Tuning a nanobody against a DinB family protein

The target is a DinB family protein from Bacillaceae.

Target sequence: MGELLEHIAIICEADWRIANEATQEEMETFYANVSYKTIKSIENGLMTNFHSLKNNYMKLSDTELLSRTTSYWGVTYTRYEWLLEILAHVYHHRGQLHAMLVHCYNQDPKILMFE

Starting nanobody, numbered straight along the chain rather than by an antibody scheme: QVQLVESGGGLVQAGGSLRLSCAASGRIFINYSMGWFRQAQGKEREFVATITSYDSSTYYTNSVKGRFTISRDDATNTVYLQMNSLKPEDTAIYYCAAARHGFPRHLGNPKMYNYWGQGTQVTVSS

Modelled complex:
């Protein structure tokens, strides 16, 4: 649970860096230096990273938005298409979180009732 | 930091089954999407199957759907590939791989994977 929540909090910033051609080494460094170990820090991290993603996209010119970038594994999209992939990635993990909460409610509903 | 060791390969007759195992050493197994790739003699390494981090969603190349099953056991840091109804064209070296990123649509790209095992030979005779 906590590791998935931390991952969700990280996604917007990690995926933004990928969409702007971060190398494999740069991403490994990023993951090594980011940590959200409390529910409050996860909440703050998610809000901060989502707001940063929004602001970063709002700053792009139309030319920059439609320009193509290539991930270190060779996938090339426009920055607009990358945004769609980032949103799909977040939506995927929203489904994962929902399934985990249903399982926890069935096995330990007290955790969710008091949080 | 992650080391991957495959086992379970061997010689099997067409129509037979094998189960490949991939033991991962390292503490952050749950954070990784795990994949199986294969490389036949004289060909490029190709995607076989992947299982995502956290929710264990599975994805397969079309030629193995319905015959192969990928699974993971996060308690033992092990990934499995159950291969049924084997065909001679399944003959290859099979590689286990781990990727930190979770873009499911991209997990067929071997360059996403940071860590690779040394491979295990699977030979399917006619």
């Amino acid at each position: 649970m906590g590791e998935l929540l931390e991952h969700i909090a990280i996604i917007c910033e990690a995926d933004w860096r990928i969409a702007n051609e971060a190398t494999q080494e740069e991403m490994e460094t990023f993951y090594a230096n980011v940590s959200y170990k409390t529910i409050k820090s996860i909440e703050n991290g998610l809000m901060t990273n989502f707001h940063s993603l929004k602001n970063n996209y709002m700053k792009l010119s139309d030319t920059e938005l439609l320009s193509r970038t290539t991930s270190y594994w060779g996938v090339t999209y426009t920055r607009y298409e990358w945004l769609l992939e980032i949103l799909a990635h977040v939506y995927h993990h929203r489904g994962q979180l929902h399934a985990m909460l249903v399982h926890c409610y069935n096995q330990d509903p007290k955790i969710l009732m008091f949080e | 930091q992650v080391q991957l060791v495959e086992s379970g390969g061997g010689l099997v007759q067409a129509g037979g089954s094998l189960r490949l195992s991939c033991a991962a050493s390292g503490r952050i197994f749950i954070n990784y999407s795990m994949g199986w790739f294969r490389q036949a003699q004289g060909k490029e390494r190709e995607f076989v199957a992947t299982i995502t981090s956290y929710d264990s969603s599975t994805y397969y190349t079309n030629s193995v759907k319905g015959r192969f099953t990928i699974s993971r056991d996060d308690a033992t840091n092990t990934v499995y590939l159950q291969m049924n109804s084997l065909k001679p064209e399944d003959t290859a070296i099979y590689y286990c791989a781990a990727a930190r990123h979770g873009f499911p649509r991209h997990l067929g790209n071997p360059k996403m994977y940071n860590y690779w095992g040394q491979g295990t030979q699977v030979t399917v005779s006619s």

Nothing here is measured in a binding experiment; every structure and outcome is a model's prediction.

The first candidate carries D55N, in the nanobody's CDR2 loop, where the aspartate lies against target Q96 and hydrogen bonds to it. Predicted binding stays about the same. The asparagine only grazes Q96, which suggests that neither the hydrogen bond nor the negative charge contributes much. The starting nanobody remains the parent sequence, the best design so far and the one on which each new swap is made.

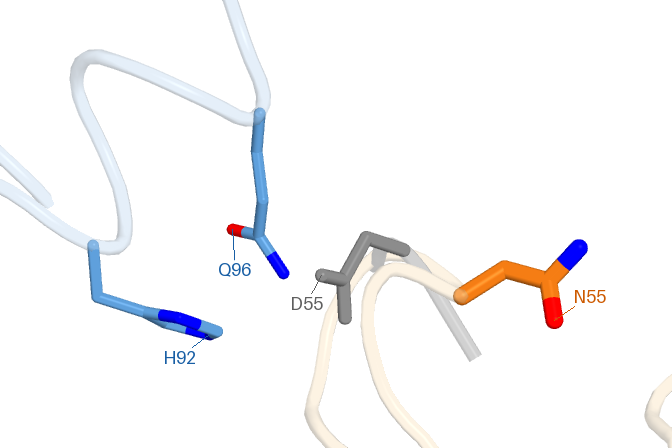
D55N beside target H92 and Q96, with the old side chain in gray, the new one in orange and target residues in blue. In every panel, a dashed line is a polar contact in that particular model; the description keeps to bonds found in a majority of the models.

Y59A trims a CDR2 tyrosine that has no consistent contact with the target. By the model, this candidate is about as likely to bind as the parent sequence. The alanine makes no lasting contact either, although the backbone of nanobody G102 picks up a hydrogen bond to target H89. The ring appears dispensable for this interface, but removing it offers no advantage, so Y59 stays.

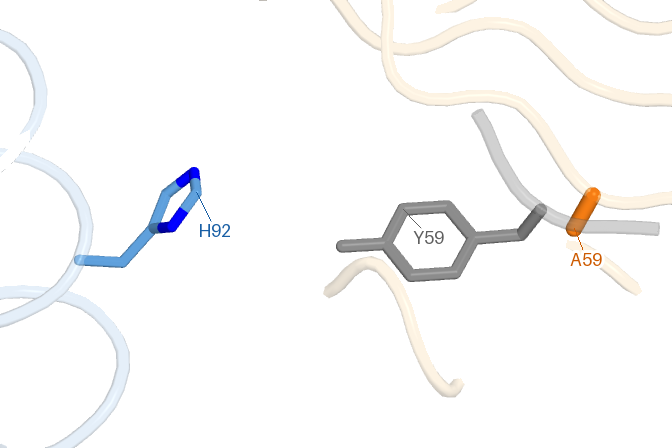
Y59A, shown with target H92.

N114R puts a long, positive side chain in CDR3, where the asparagine only brushes target Q24, E28 and Y72. The swap is predicted to leave binding much as it was. The arginine rests against Q24 and E28. Elsewhere in the nanobody, Y115 gains a hydrogen bond to target E28 and F103 reaches target I18, while H106 loses touch with target W82. A positive charge near a glutamate looks attractive, but the gains and losses may cancel, and the swap is not kept.

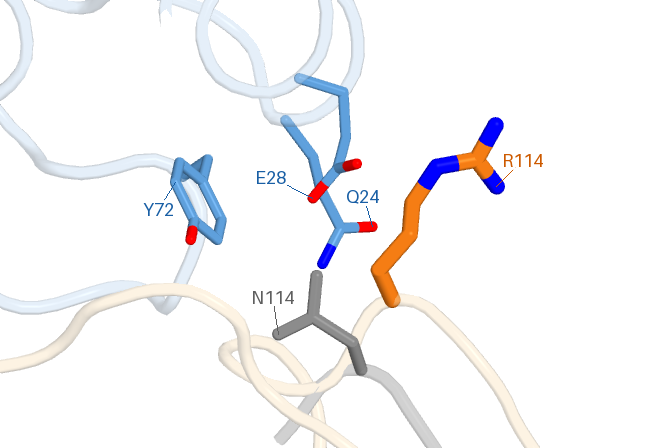
N114R with target Q24, E28 and Y72.

K111S shortens a CDR3 lysine that leans on target W73. This is predicted to impair binding severely, and the swap is dropped. The model no longer places the nanobody with confidence, so there are no new contacts to read. Lysine has a long hydrocarbon stem beneath its charge, and a plausible explanation is that this stem covers part of the tryptophan ring, which serine is too short to do.

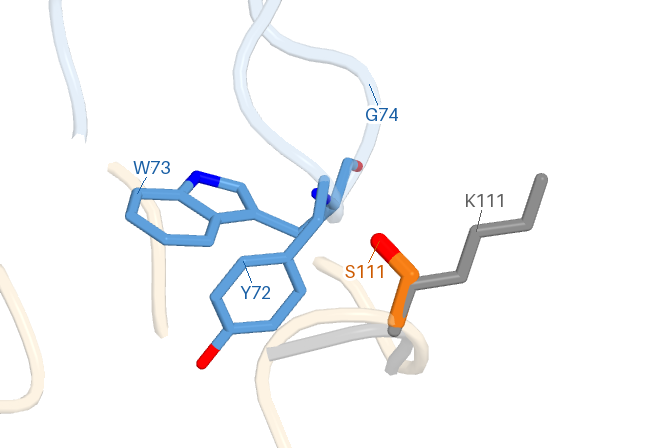
K111S laid onto the parent sequence's pose, near target Y72, W73 and G74.

The next candidate, F103N, changes a CDR3 phenylalanine that sits among target D15, W73, W82 and E85. It is less likely to bind, by the model, and yields no dependable arrangement of the complex. A small polar amide probably cannot replace the broad nonpolar surface that the phenyl ring offers the two tryptophans. The parent sequence keeps F103.

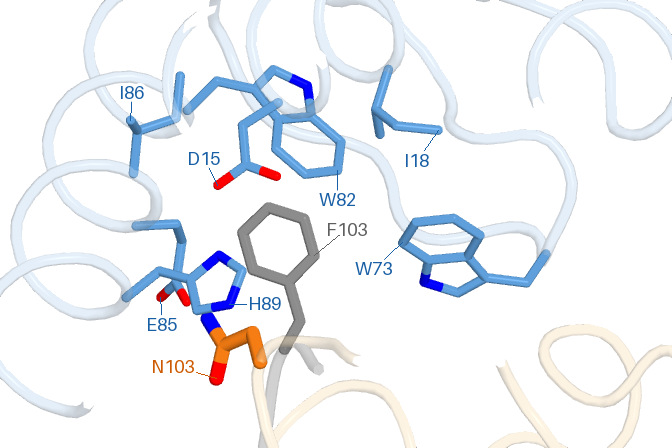
F103N superimposed on the parent sequence's pose, among target residues including D15, W73, W82 and E85.

F103R replaces the same ring with arginine, bringing a positive charge to a site bordered by the target's acidic D15 and E85 as well as its tryptophans. The swap is predicted to impair binding and is discarded. Again the nanobody's placement is uncertain. Taken with the asparagine result, this suggests that the site depends on aromatic, nonpolar packing, for which length and a complementary charge do not compensate.

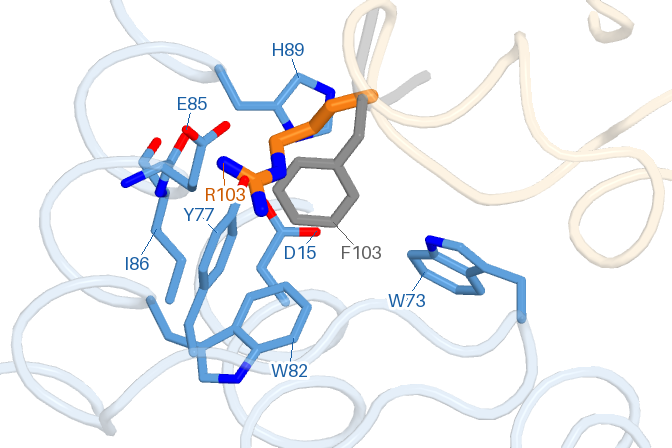
F103R overlaid on the parent sequence's pose, with target residues including D15, W73, W82 and E85.

H106W enlarges a CDR3 histidine that hydrogen bonds to target W73 and Y77 and nestles against both, along with V75 and W82. By the model, the candidate is far less likely to bind. No trustworthy pose emerges, so the cause has to be inferred from the parent sequence: tryptophan may be too bulky for this niche and unable to reproduce the histidine's hydrogen bonds. H106 is retained.

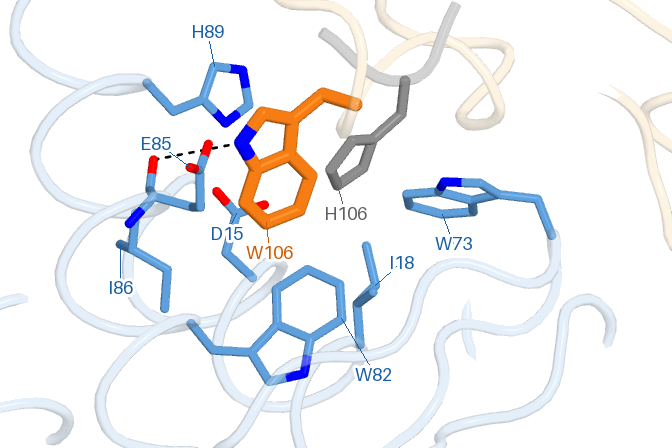
H106W, with target D15, W73, W82 and H89 among the residues drawn.

Back in CDR2, T52M lengthens a threonine that makes no regular contact with the target. Predicted binding is essentially unchanged. The methionine does reach target H92, but a flexible nonpolar chain against this polar ring apparently adds little. The swap is not carried forward.

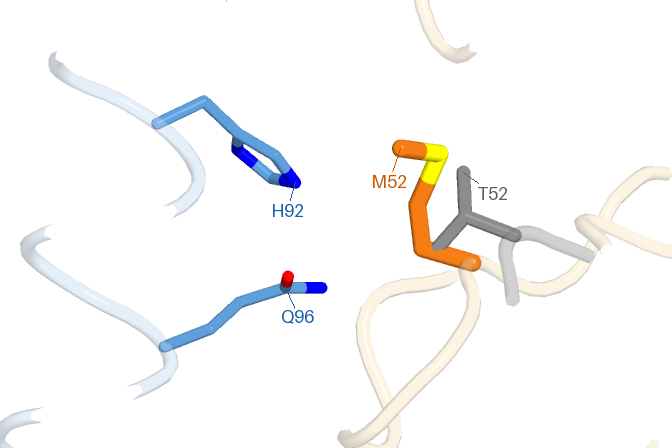
T52M near target H92 and Q96.

D55H puts an imidazole ring in place of the CDR2 aspartate that hydrogen bonds to target Q96. The model finds this candidate neither more nor less likely to bind. The histidine has no settled partner on the target, while nanobody F103 adds a contact with target I86. As with asparagine, the link to Q96 seems easy to give up. The parent sequence stands.

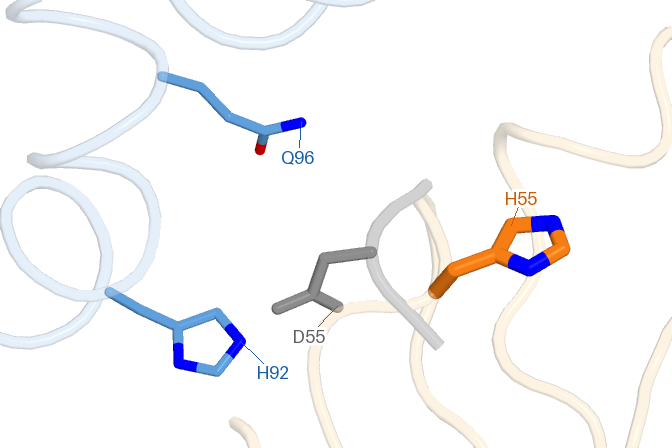
D55H alongside target H92 and Q96.

D55E keeps the charge of that aspartate, the neighbor of target Q96, and extends it by one carbon. The predicted effect on binding is neutral. The glutamate still touches Q96 and now also meets target H92, forming a hydrogen bond there, and nanobody F103 again contacts target I86. One polar link seems to have been traded for another of similarly small value, and the swap is left behind.

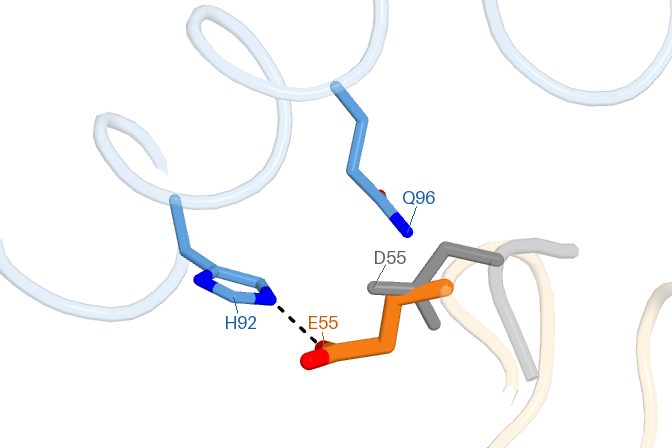
D55E with target H92 and Q96.

Y54N alters the adjacent CDR2 residue, a tyrosine that lies across target E3, L4, H7 and H93. The swap is predicted to impair binding greatly, and the model cannot settle on a pose. The tyrosine spans helical residues from distant parts of the target chain, and asparagine is probably too small to cover that surface. Y54 stays, and its contrast with position 55 shows how differently neighbors in a loop can behave.

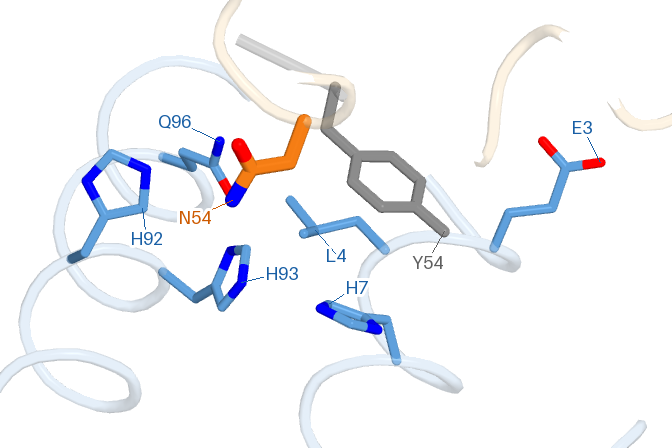
Y54N placed on the parent sequence's pose, with target residues including E3, L4, H7 and H93.

N114W brings a large aromatic ring to the CDR3 position where asparagine skims target Q24, E28 and Y72. It is predicted to improve binding. The tryptophan lies along target Q24, M27, E28 and Y31, and it both touches and hydrogen bonds to Y72. Since arginine reached only part of this patch and made no difference, the benefit likely comes from a broad, rigid ring that fills the space and can also donate a hydrogen bond. This candidate becomes the parent sequence.

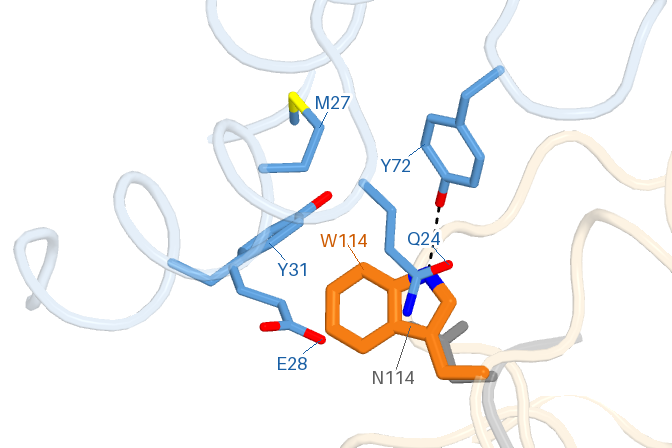
N114W with target Q24, M27, E28, Y31 and Y72.

On that background, G102F adds a side chain to a CDR3 glycine that has only marginal contact with target H89. The candidate is more likely to bind, by the model. Yet the phenylalanine is just as marginal against H89. Nearby, nanobody H101 gains contact with target D15, and nanobody F103 loses its contact with target E85. These shifts do not clearly explain the result, though replacing a flexible glycine may help to fix the loop's shape. The parent sequence now carries G102F+N114W.

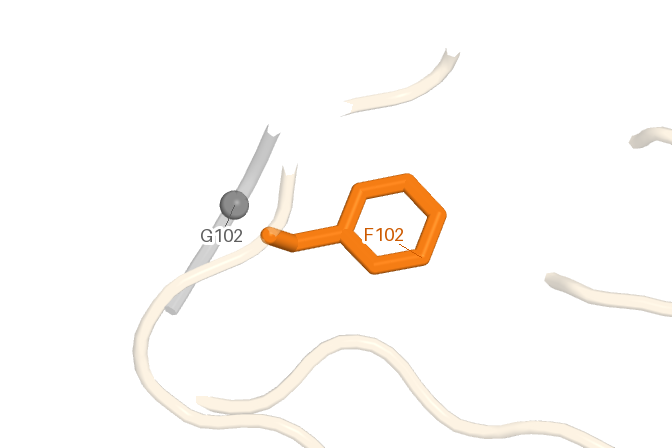
G102F, with no target residue near enough to be drawn.

H101G removes the side chain of a CDR3 histidine that fits against target A14, D15, I18 and Y31 and hydrogen bonds to D15 and Y31. This swap is predicted to impair binding. The glycine holds no stable contact, while nanobody F102 now settles against target H7, I10 and A14. That new packing apparently fails to make up for a ring that supplies both shape and polar bonds, so the histidine is kept.

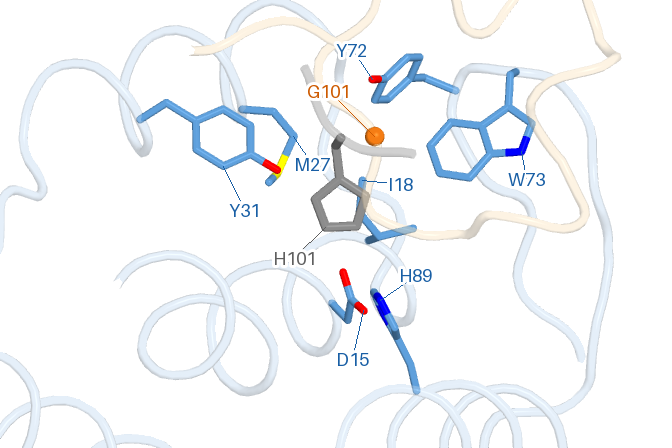
H101G, with target residues including D15, I18 and Y31.

T52E introduces an acidic side chain in CDR2, where the threonine of the current parent sequence just grazes target Q96. The model predicts improved binding. The glutamate rests on target H92 and hydrogen bonds to both H92 and Q96. Other nanobody residues gain contacts too: the S53 backbone bonds to target Q96, Y54 touches that same glutamine, and R100 bonds to target H7. Methionine also reached H92, without benefit, so accepting hydrogen bonds probably matters more than length alone, although the two swaps were made on different backgrounds. The parent sequence becomes T52E+G102F+N114W.

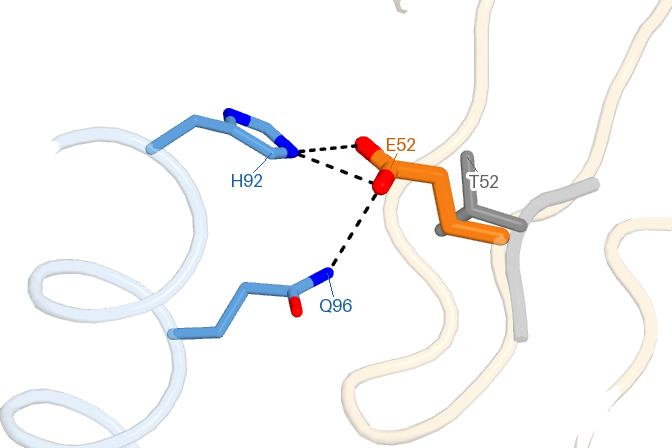
T52E beside target H92 and Q96.

With E52 in place, D55F exchanges the CDR2 aspartate, still bonded to target Q96, for a nonpolar ring. The likelihood of binding is about the same, by the model. The phenylalanine covers target Q96, A99 and M100. Nanobody S57 and Y59 gain hydrogen bonds to target Q96 and H92 respectively, and nanobody H101 meets target M27, but the S53, Y54 and R100 contacts that arrived with T52E disappear. The interface seems to rearrange without net gain, and the swap is not adopted.

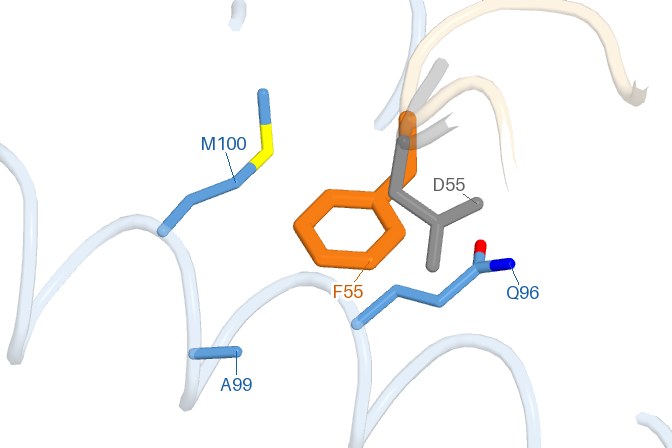
D55F with target Q96, A99 and M100.

W114N restores the original CDR3 asparagine in place of the tryptophan that contacts target Q24, M27, E28, Y31 and Y72. This candidate is much less likely to bind, by the model. Of those contacts, only the one with Q24 survives. Because E52 and F102 are still present, the reversal isolates the tryptophan and suggests that the later swaps cannot stand in for it. W114 remains in the parent sequence.

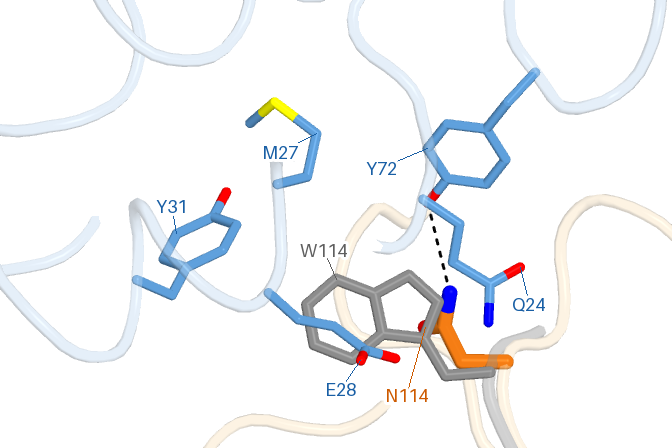
W114N with target Q24, M27, E28, Y31 and Y72.

D55G strips away the CDR2 side chain that touches and hydrogen bonds to target Q96. No appreciable change in binding is predicted, and the parent sequence is retained. The glycine makes no persistent contact, and nanobody Y54 loses its own contact with Q96. Together with the other swaps here, this implies that the side chain at position 55 matters little.

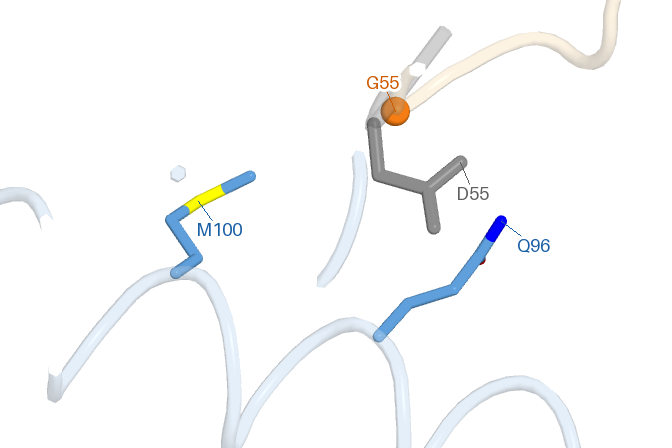
D55G near target Q96 and M100.

The best design overall is T52E+G102F+N114W. By the model, it is far more likely to bind than the starting nanobody, and its interface is predicted with confidence.

Final sequence: QVQLVESGGGLVQAGGSLRLSCAASGRIFINYSMGWFRQAQGKEREFVATIESYDSSTYYTNSVKGRFTISRDDATNTVYLQMNSLKPEDTAIYYCAAARHFFPRHLGNPKMYWYWGQGTQVTVSS

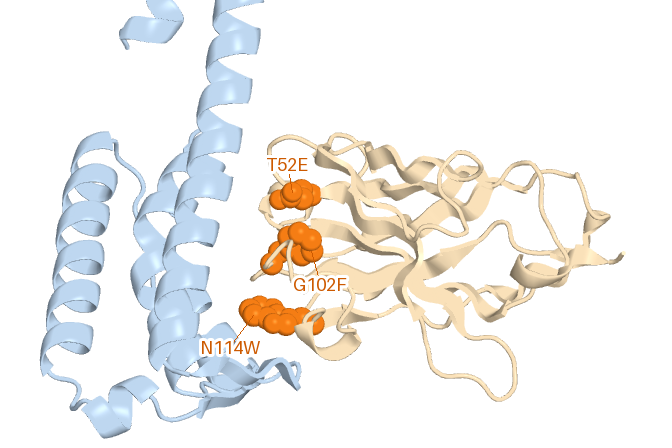
The whole final complex, with the target in pale blue, the nanobody in pale orange and the side chains changed by T52E+G102F+N114W as orange spheres.

Against this target, the predictions favor a binder whose CDR3 fits closely around the aromatic patch at target W73 and W82. That means a phenyl ring at nanobody position 103, a compact hydrogen-bonding histidine at 106 and the long lysine side chain at 111. They also favor histidine at 101, between target D15 and Y31, and a broad tryptophan at 114, spanning the surface from target Q24 to Y72. Phenylalanine is preferred to glycine at 102, for reasons the contacts leave open.

In CDR2, the predictions favor tyrosine at 54, across target E3, L4 and H7, and glutamate at 52, within hydrogen-bonding reach of target H92 and Q96. Nanobody position 55 accepts everything tried, from glycine to phenylalanine, and 59 tolerates alanine, with no predicted gain at either. The changes to avoid are shrinking the side chains at 54, 101, 111 or 114, putting a polar or charged residue at 103, and replacing the histidine at 106 with a bulkier ring.